# Substitutions in a minibinder against a bacterial Rieske protein

A tyrosine was the only aromatic residue of the target site, set in a helix among leucines and arginines, with an alanine-rich loop nearby. The target was a bacterial Rieske (2Fe-2S) protein, and the starting design was a 91-residue minibinder. All structures and binding outcomes described here were computed, and none was measured.

Target sequence: MELTTVGTYRRPLSGSLERLLENALDWEHLPWLHSATFSSVDCWDAGKWGWRATVGSVAAGSDIALELLIDVDRASWVSRTLDGVGAGTEIWSRAISTGPRSCEVSVEFRAPDVQPETADRLGSAYARLYQRLYDEDESMMVGRQRALDDRGFASVRVVDIDGERHAFKARCPHLLGPLDDAPVVDGVIQCPWHGYRFDVRTGHNLDGNSCRLTRVPVPSPIT

Starting binder sequence: SIASLLRRILKILSDILGNPDLEKFVVFDDDKDKVSLDESVDDYDDDTAYKLKAILKAFGNYVKNSGVDFDDDFDDDEVEQIADDIAISII

Folding the sequences together gives this model.
Amino acid sequence: MELTTVGTYRRPLSGSLERLLENALDWEHLPWLHSATFSSVDCWDAGKWGWRATVGSVAAGSDIALELLIDVDRASWVSRTLDGVGAGTEIWSRAISTGPRSCEVSVEFRAPDVQPETADRLGSAYARLYQRLYDEDESMMVGRQRALDDRGFASVRVVDIDGERHAFKARCPHLLGPLDDAPVVDGVIQCPWHGYRFDVRTGHNLDGNSCRLTRVPVPSPIT
Amino acid sequence: SIASLLRRILKILSDILGNPDLEKFVVFDDDKDKVSLDESVDDYDDDTAYKLKAILKAFGNYVKNSGVDFDDDFDDDEVEQIADDIAISII
Repeated sequence: MELTTVGTYRRPLSGSLERLLENALDWEHLPWLHSATFSSVDCWDAGKWGWRATVGSVAAGSDIALELLIDVDRASWVSRTLDGVGAGTEIWSRAISTGPRSCEVSVEFRAPDVQPETADRLGSAYARLYQRLYDEDESMMVGRQRALDDRGFASVRVVDIDGERHAFKARCPHLLGPLDDAPVVDGVIQCPWHGYRFDVRTGHNLDGNSCRLTRVPVPSPIT
Repeated sequence: SIASLLRRILKILSDILGNPDLEKFVVFDDDKDKVSLDESVDDYDDDTAYKLKAILKAFGNYVKNSGVDFDDDFDDDEVEQIADDIAISII
């Protein structure tokens, strides 16, 4: 099986190289931040080297196996489809820092068994997909950097649940995701970045992680 | 509508996949807002039959899973995104 380079994509990002490398290693956000593309993720191997996971493809309606291998020192990584639809596809990325809050990623799409006359059109489809994925990623990268810059300050959000008021810091304890406008349904709030759910009344994480919503006293005018 | 959305998607997919015959073998029931495969495609061309069956399966998954109201118009960027995702999912 021979791979054909079908296209490339170059993207300046309003996030540091560190945030971009952090994003590449973050398999957990795939079905949350990229919910139009991925329906699920089940990671079965991960480390400083990268990760391997089974992901649900929204378009295909089936699972695919993905591998990401990263060389942090060279700021380069490759995503390989190991099994399922598109098996054999490689997507190669390299990044450079362009400032303390900016970087640029260059992407090359290599697909198996592509006819030369359709390669450019398929490459354009991949580039548009990657523009969408990086738009979604950039939003998180910018938000996470702003939360880190605030040095632990977080606004307090107050909600009413069944006539009782509850207050909490409006930052997800996992990676500082924004809870200011996150929906509260049946006393449960869900972070938009990784989908972690918290019981607002108790602060408990409902998805098996030990991190807790930071509850605070409700402001009261009692004298 | 579902039929209107698929017509737009098939035009883009015909270009992406280099196959101008895709739409010829789709039956559009505009009154019932349904689409189906013209089974004569099996006798026409094996590659067209394979791709069209895969396209219709992927489109059906999109309709089932999206939860969106298909009475509203989709803008061109939304249609292109769906077509791109389908193209990538069948190669």

Binder helix 5 supplied most of the starting interface. Its I88 lay against target A125, Y126 and L129, while binder E80 and D84 formed salt bridges with target R128, and binder D85 with target R132. From helix 1, binder D15 and I16 met target R121. Each round altered the parent, meaning the best design up to that point.

## Round 1: I to V at position 16

In short, I to V at position 16 was predicted to worsen binding. In helix 1 of the parent, I16 rested against target R121, whereas valine only grazed target T118, R121 and L122. Valine is one carbon smaller and probably fell short of the arginine's aliphatic stem. The parent was retained.

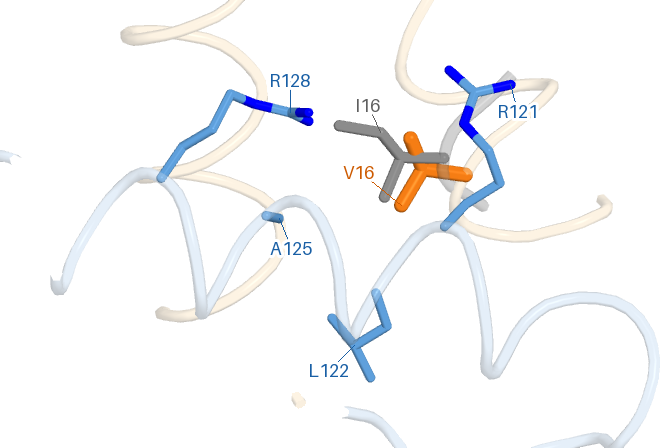
I to V at position 16, with the old side chain in gray, the new one in orange, and target R121, L122, A125 and R128 in blue. Here and below, any dashes link polar atoms that lie close in one sampled model; the text counts only contacts that most of the models share.

## Round 2: I to D at position 90

The bottom line on I to D at position 90 was far poorer predicted binding. Binder I90, in helix 5, had made only marginal contact with target V85, and the variant could not be placed reliably on the target. So slight a contact hardly explained the drop, although a charge beside a nonpolar surface may have been costly. The substitution was discarded.

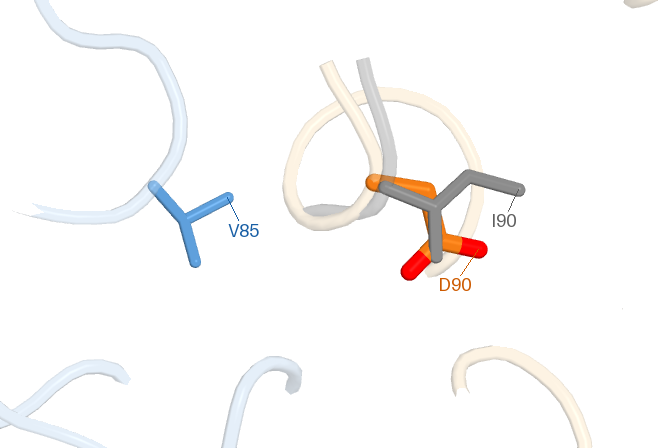
I to D at position 90, shown with target V85.

## Round 3: S to N at position 89

If tested, S to N at position 89 would be expected to come out far behind the parent. Binder S89, in helix 5, had sat against target loop residues A59 and A60, and asparagine left no dependable binding geometry. Its amide may have lacked hydrogen-bond partners among the alanine methyl groups. The parent stood.

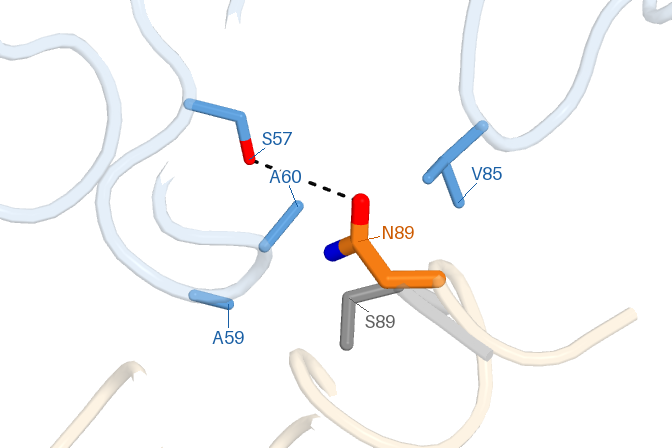
S to N at position 89, with target S57, A59, A60 and V85.

## Round 4: I to P at position 16, A to P at position 58, D to F at position 85

For prolines at positions 16 and 58 with phenylalanine at 85, the predicted binding outlook was strongly negative. In the parent, I16 had leaned on target R121, binder A58 in helix 4 had brushed target A59, and binder D85 had paired with target R132. The variant gave no trustworthy complex. Proline lacks the backbone NH that stabilizes a helix, so distortion of helices 1 and 4 was plausible, but no substitution was isolated as the cause. None was kept.

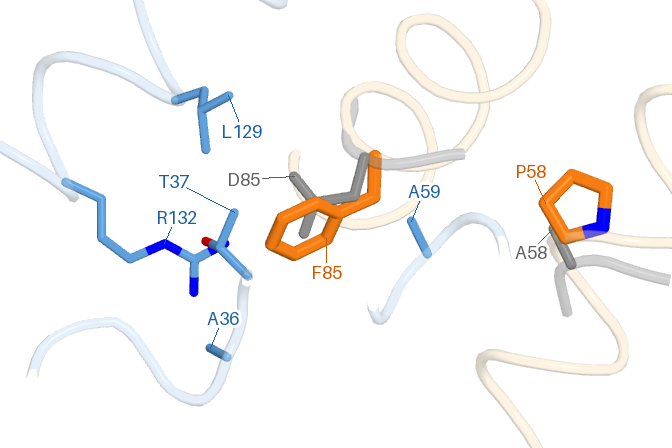
D to F at position 85 and A to P at position 58, with target A36, T37, A59, L129 and R132.

## Round 5: L to Q at position 17

L to Q at position 17 was predicted to leave the binder much less able to bind the target. Binder L17, in helix 1, had only skimmed target T118, yet with glutamine the binder's placement became uncertain. The leucine may have mattered more for hydrophobic packing within the binder than for direct contact. It was retained.

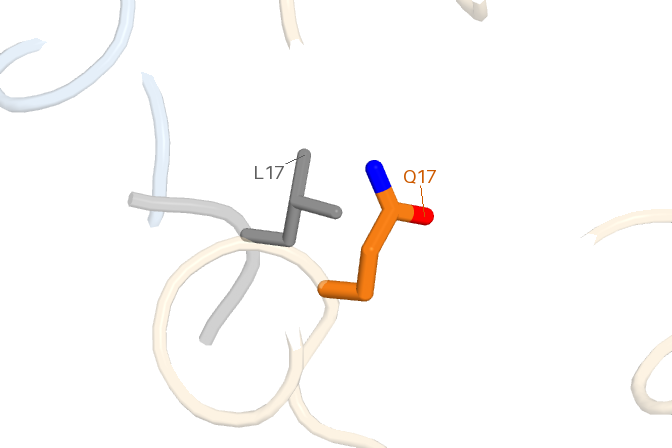
L to Q at position 17, with no target residue near enough to draw.

## Round 6: L to H at position 17

Put briefly, L to H at position 17 gave much worse predicted binding. The faint contact with target T118 gave way to an unreliable model of the complex. A flat, polar imidazole was presumably a poor match for surroundings suited to a branched hydrocarbon. The parent was unchanged.

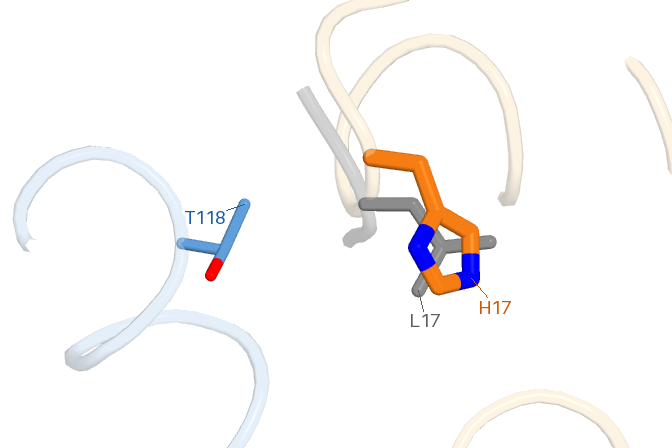
L to H at position 17, shown with target T118.

## Round 7: L to K at position 17

The computed verdict on L to K at position 17 was far poorer binding. Where leucine had lightly met target T118, lysine produced no credible arrangement, and it was dropped. An amide, an imidazole and an amine had now fared alike, which suggested that this position needed a nonpolar side chain.

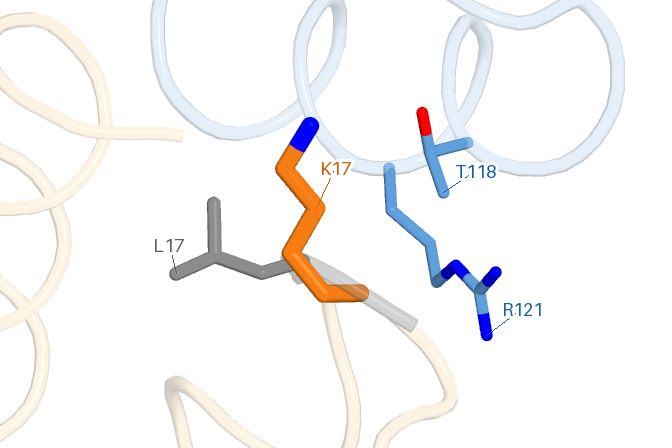
L to K at position 17, with the variant laid onto the parent's pose and target T118 and R121 drawn.

## Round 8: L to V at position 13

In a test, L to V at position 13 would be expected to finish ahead of the parent. Neither side chain at this helix 1 position touched the target consistently, but binder I16, about a turn away, gained packing against target L122. The benefit therefore appeared indirect, perhaps arising from a small shift of the helix. This variant became the parent.

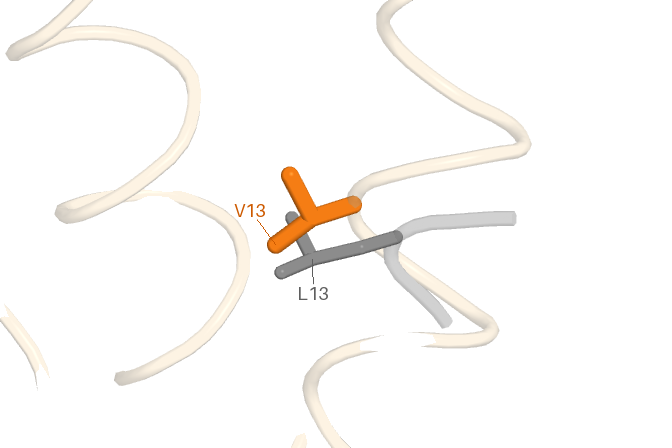
L to V at position 13, with no target residue within drawing distance.

## Round 9: I to V at positions 16 and 86, E to D at position 80, Q to D at position 81

The modelled outlook for valines at positions 16 and 86 with aspartates at 80 and 81 was strongly negative. Binder I16 had contacted target R121 and L122. In helix 5, binder E80 had formed a salt bridge with target R128, binder Q81 had lain along target R132, and binder I86 had grazed target A59. The variant had no well-defined position on the target. Every substitution shortened a side chain, so lost reach was a possible cause, though the individual effects could not be separated. All were discarded.

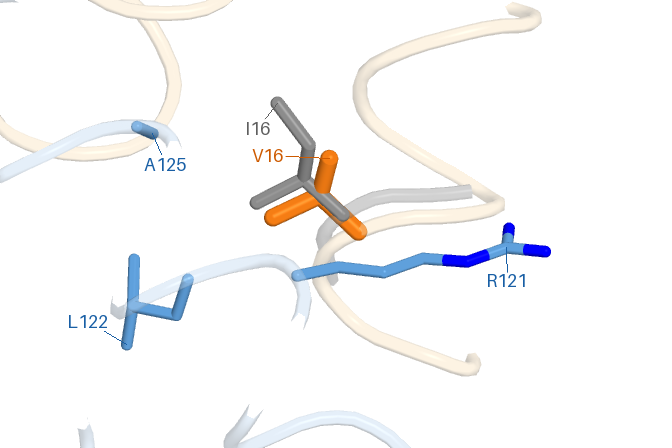
I to V at position 16, with target R121, L122 and A125.

## Round 10: Q to F at position 81

Q to F at position 81 was predicted to leave the binder better able to bind. Glutamine had packed only against target R132, whereas phenylalanine also reached target A36 and L129. The ring probably covered nonpolar surface that the amide had left open.

Elsewhere, binder I16 gained a backbone hydrogen bond to target R121, and binder N61 and N65 gained hydrogen bonds to the backbones of target A59 and S35, respectively. Binder D85 lost its salt bridge with target R132, and binder I16 and S89 lost their respective packing against target L122 and A59. F81 was carried forward.

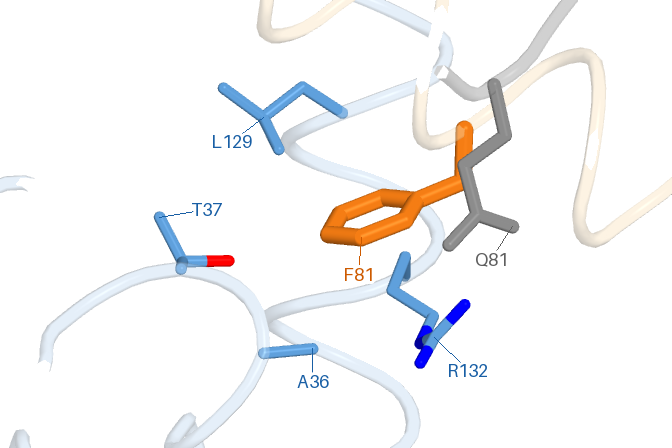
Q to F at position 81, with target A36, T37, L129 and R132.

## Round 11: D to L at position 85

The short answer for D to L at position 85 was essentially no change in predicted binding. The parent's aspartate, in helix 5, only brushed target A36, T37, A59 and L129. Leucine settled against T37 and A59, but the hydrogen bonds from binder I16 to target R121 and from binder N65 to target S35 disappeared. Gains and losses may have cancelled, and the parent was retained.

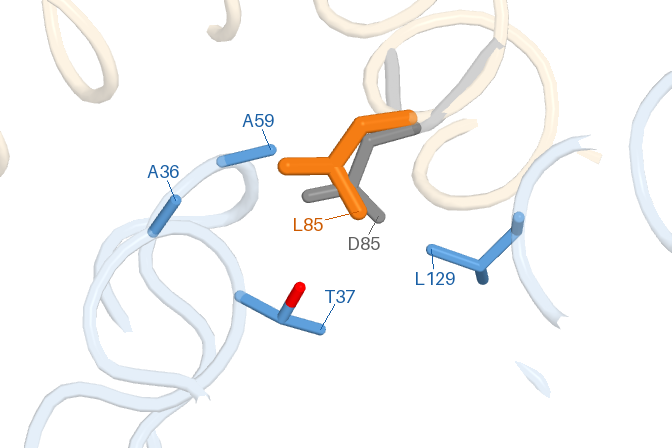
D to L at position 85, with target A36, T37, A59 and L129.

## Round 12: I to L at position 16, A to K at position 58, I to Y at position 91

The net result of leucine at position 16, lysine at 58 and tyrosine at 91 was far poorer predicted binding. Binder L16 still lay against target R121 but lacked the backbone hydrogen bond. Binder A58 had fitted against target A59, whereas lysine merely skimmed target A59, A60 and V85. Binder N65 also lost its hydrogen bond to target S35.

At the binder's C terminus, tyrosine kept the contact with target L122 and added target A111 and V114. That broader contact apparently did not offset the losses, although no single substitution could be blamed. None was adopted.

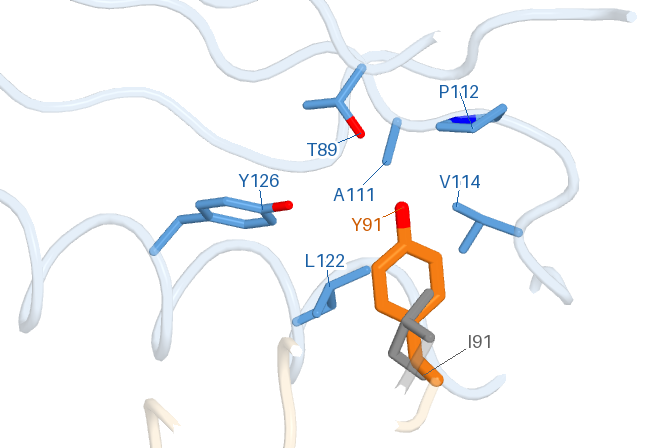
I to Y at position 91, with target T89, A111, P112, V114, L122 and Y126.

## Round 13: F to Y at position 28, E to Q at position 80, S to M at position 89

If tested together, tyrosine at position 28, glutamine at 80 and methionine at 89 would be expected to outperform the parent. Binder position 28, in strand 1, had no persistent target contact before or after. Binder Q80 stayed against target R128 without the former salt bridge. Binder M89 packed against target A59, A60 and V85, which serine had scarcely reached. A flexible hydrophobic chain on this nonpolar patch was the likeliest source of the gain, but it was not tested alone. All three entered the parent.

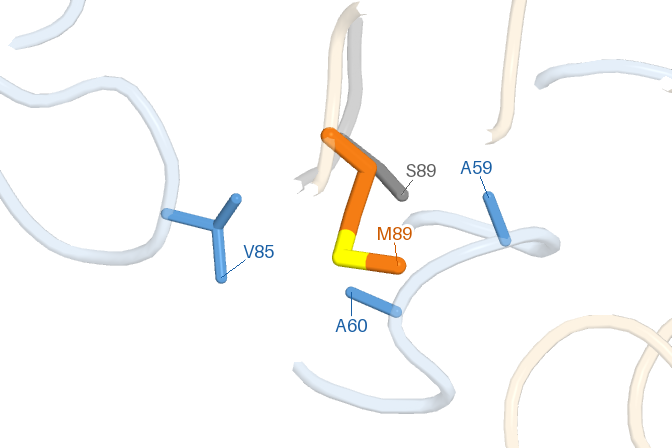
S to M at position 89, with target A59, A60 and V85.

## Round 14: I to V at position 86

The predicted binding outlook for I to V at position 86 was neutral. In this background, neither residue at this helix 5 position engaged the target consistently, so removing a methyl group probably cost little. The parent kept its isoleucine.

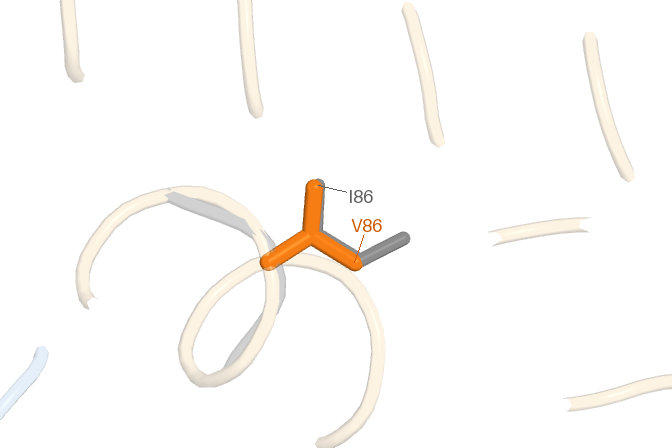
I to V at position 86, with no target residue close enough to show.

## Round 15: S to A at position 14, S to M at position 66, I to A at position 90, I to V at position 91

Alanines at positions 14 and 90, methionine at 66 and valine at 91 were together predicted to make the binder better able to bind. Binder positions 14, 66 and 90, in helices 1, 4 and 5, made no lasting target contact in either design. Binder V91 preserved the packing against target L122, and binder I16 gained contact with target A125. Alanine favors helices more than serine does and may have steadied helix 1, but the contacts did not single out a cause. All four were kept.

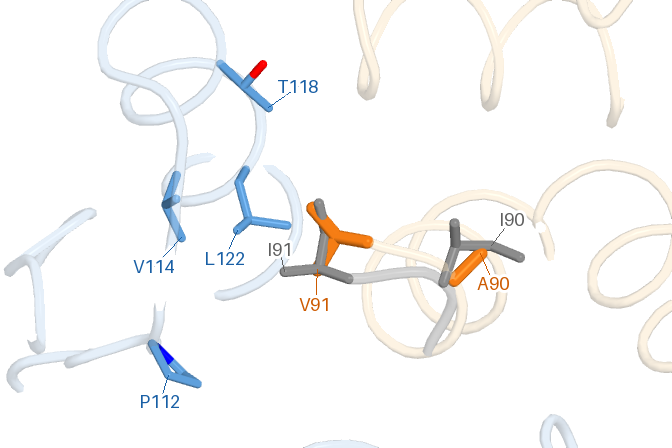
I to V at position 91 and I to A at position 90, with target P112, V114, T118 and L122.

## The resulting design

The best design combined the substitutions of rounds 8, 10, 13 and 15. Its interface was modelled with confidence, and its predicted binding was far better than that of the starting design.

Final binder sequence: SIASLLRRILKIVADILGNPDLEKFVVYDDDKDKVSLDESVDDYDDDTAYKLKAILKAFGNYVKNMGVDFDDDFDDDEVQFIADDIAIMAV

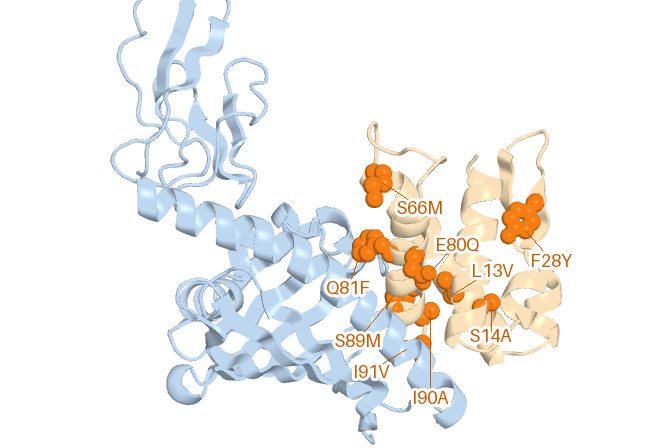
The whole final complex, with the target in pale blue, the binder in pale orange and side chains that differ from the start as orange spheres.

## What the predictions favored

The predictions favored a hydrophobic face on binder helix 5: an aromatic ring at position 81 against target A36, L129 and R132, isoleucine at 88 against target A125, Y126 and L129, and methionine at 89 against target A59, A60 and V85. An aliphatic residue at binder position 91 covered target L122, and isoleucine was preferred to valine at binder position 16, beside target R121.

Polar contacts surrounded this face. Binder E78 and D84 formed salt bridges with target R132 and R128, respectively, and binder D15 and I16 made backbone hydrogen bonds to target R121. In helix 4, binder N61 and N65 bonded to the target backbone, while binder A58 and Y62 lay against target A59. Several of these residues, like binder I88, were never varied, so their roles were inferred from structure alone. The salt bridges from binder positions 80 and 85 were lost in rounds that improved predicted binding.

The predictions argued against polar side chains at binder position 17, asparagine at 89 and aspartate at 90, even where the original residue had little target contact. Prolines within helices, lysine at 58 and the shortening of several interface side chains at once also appeared best avoided, although that evidence came only from combined substitutions.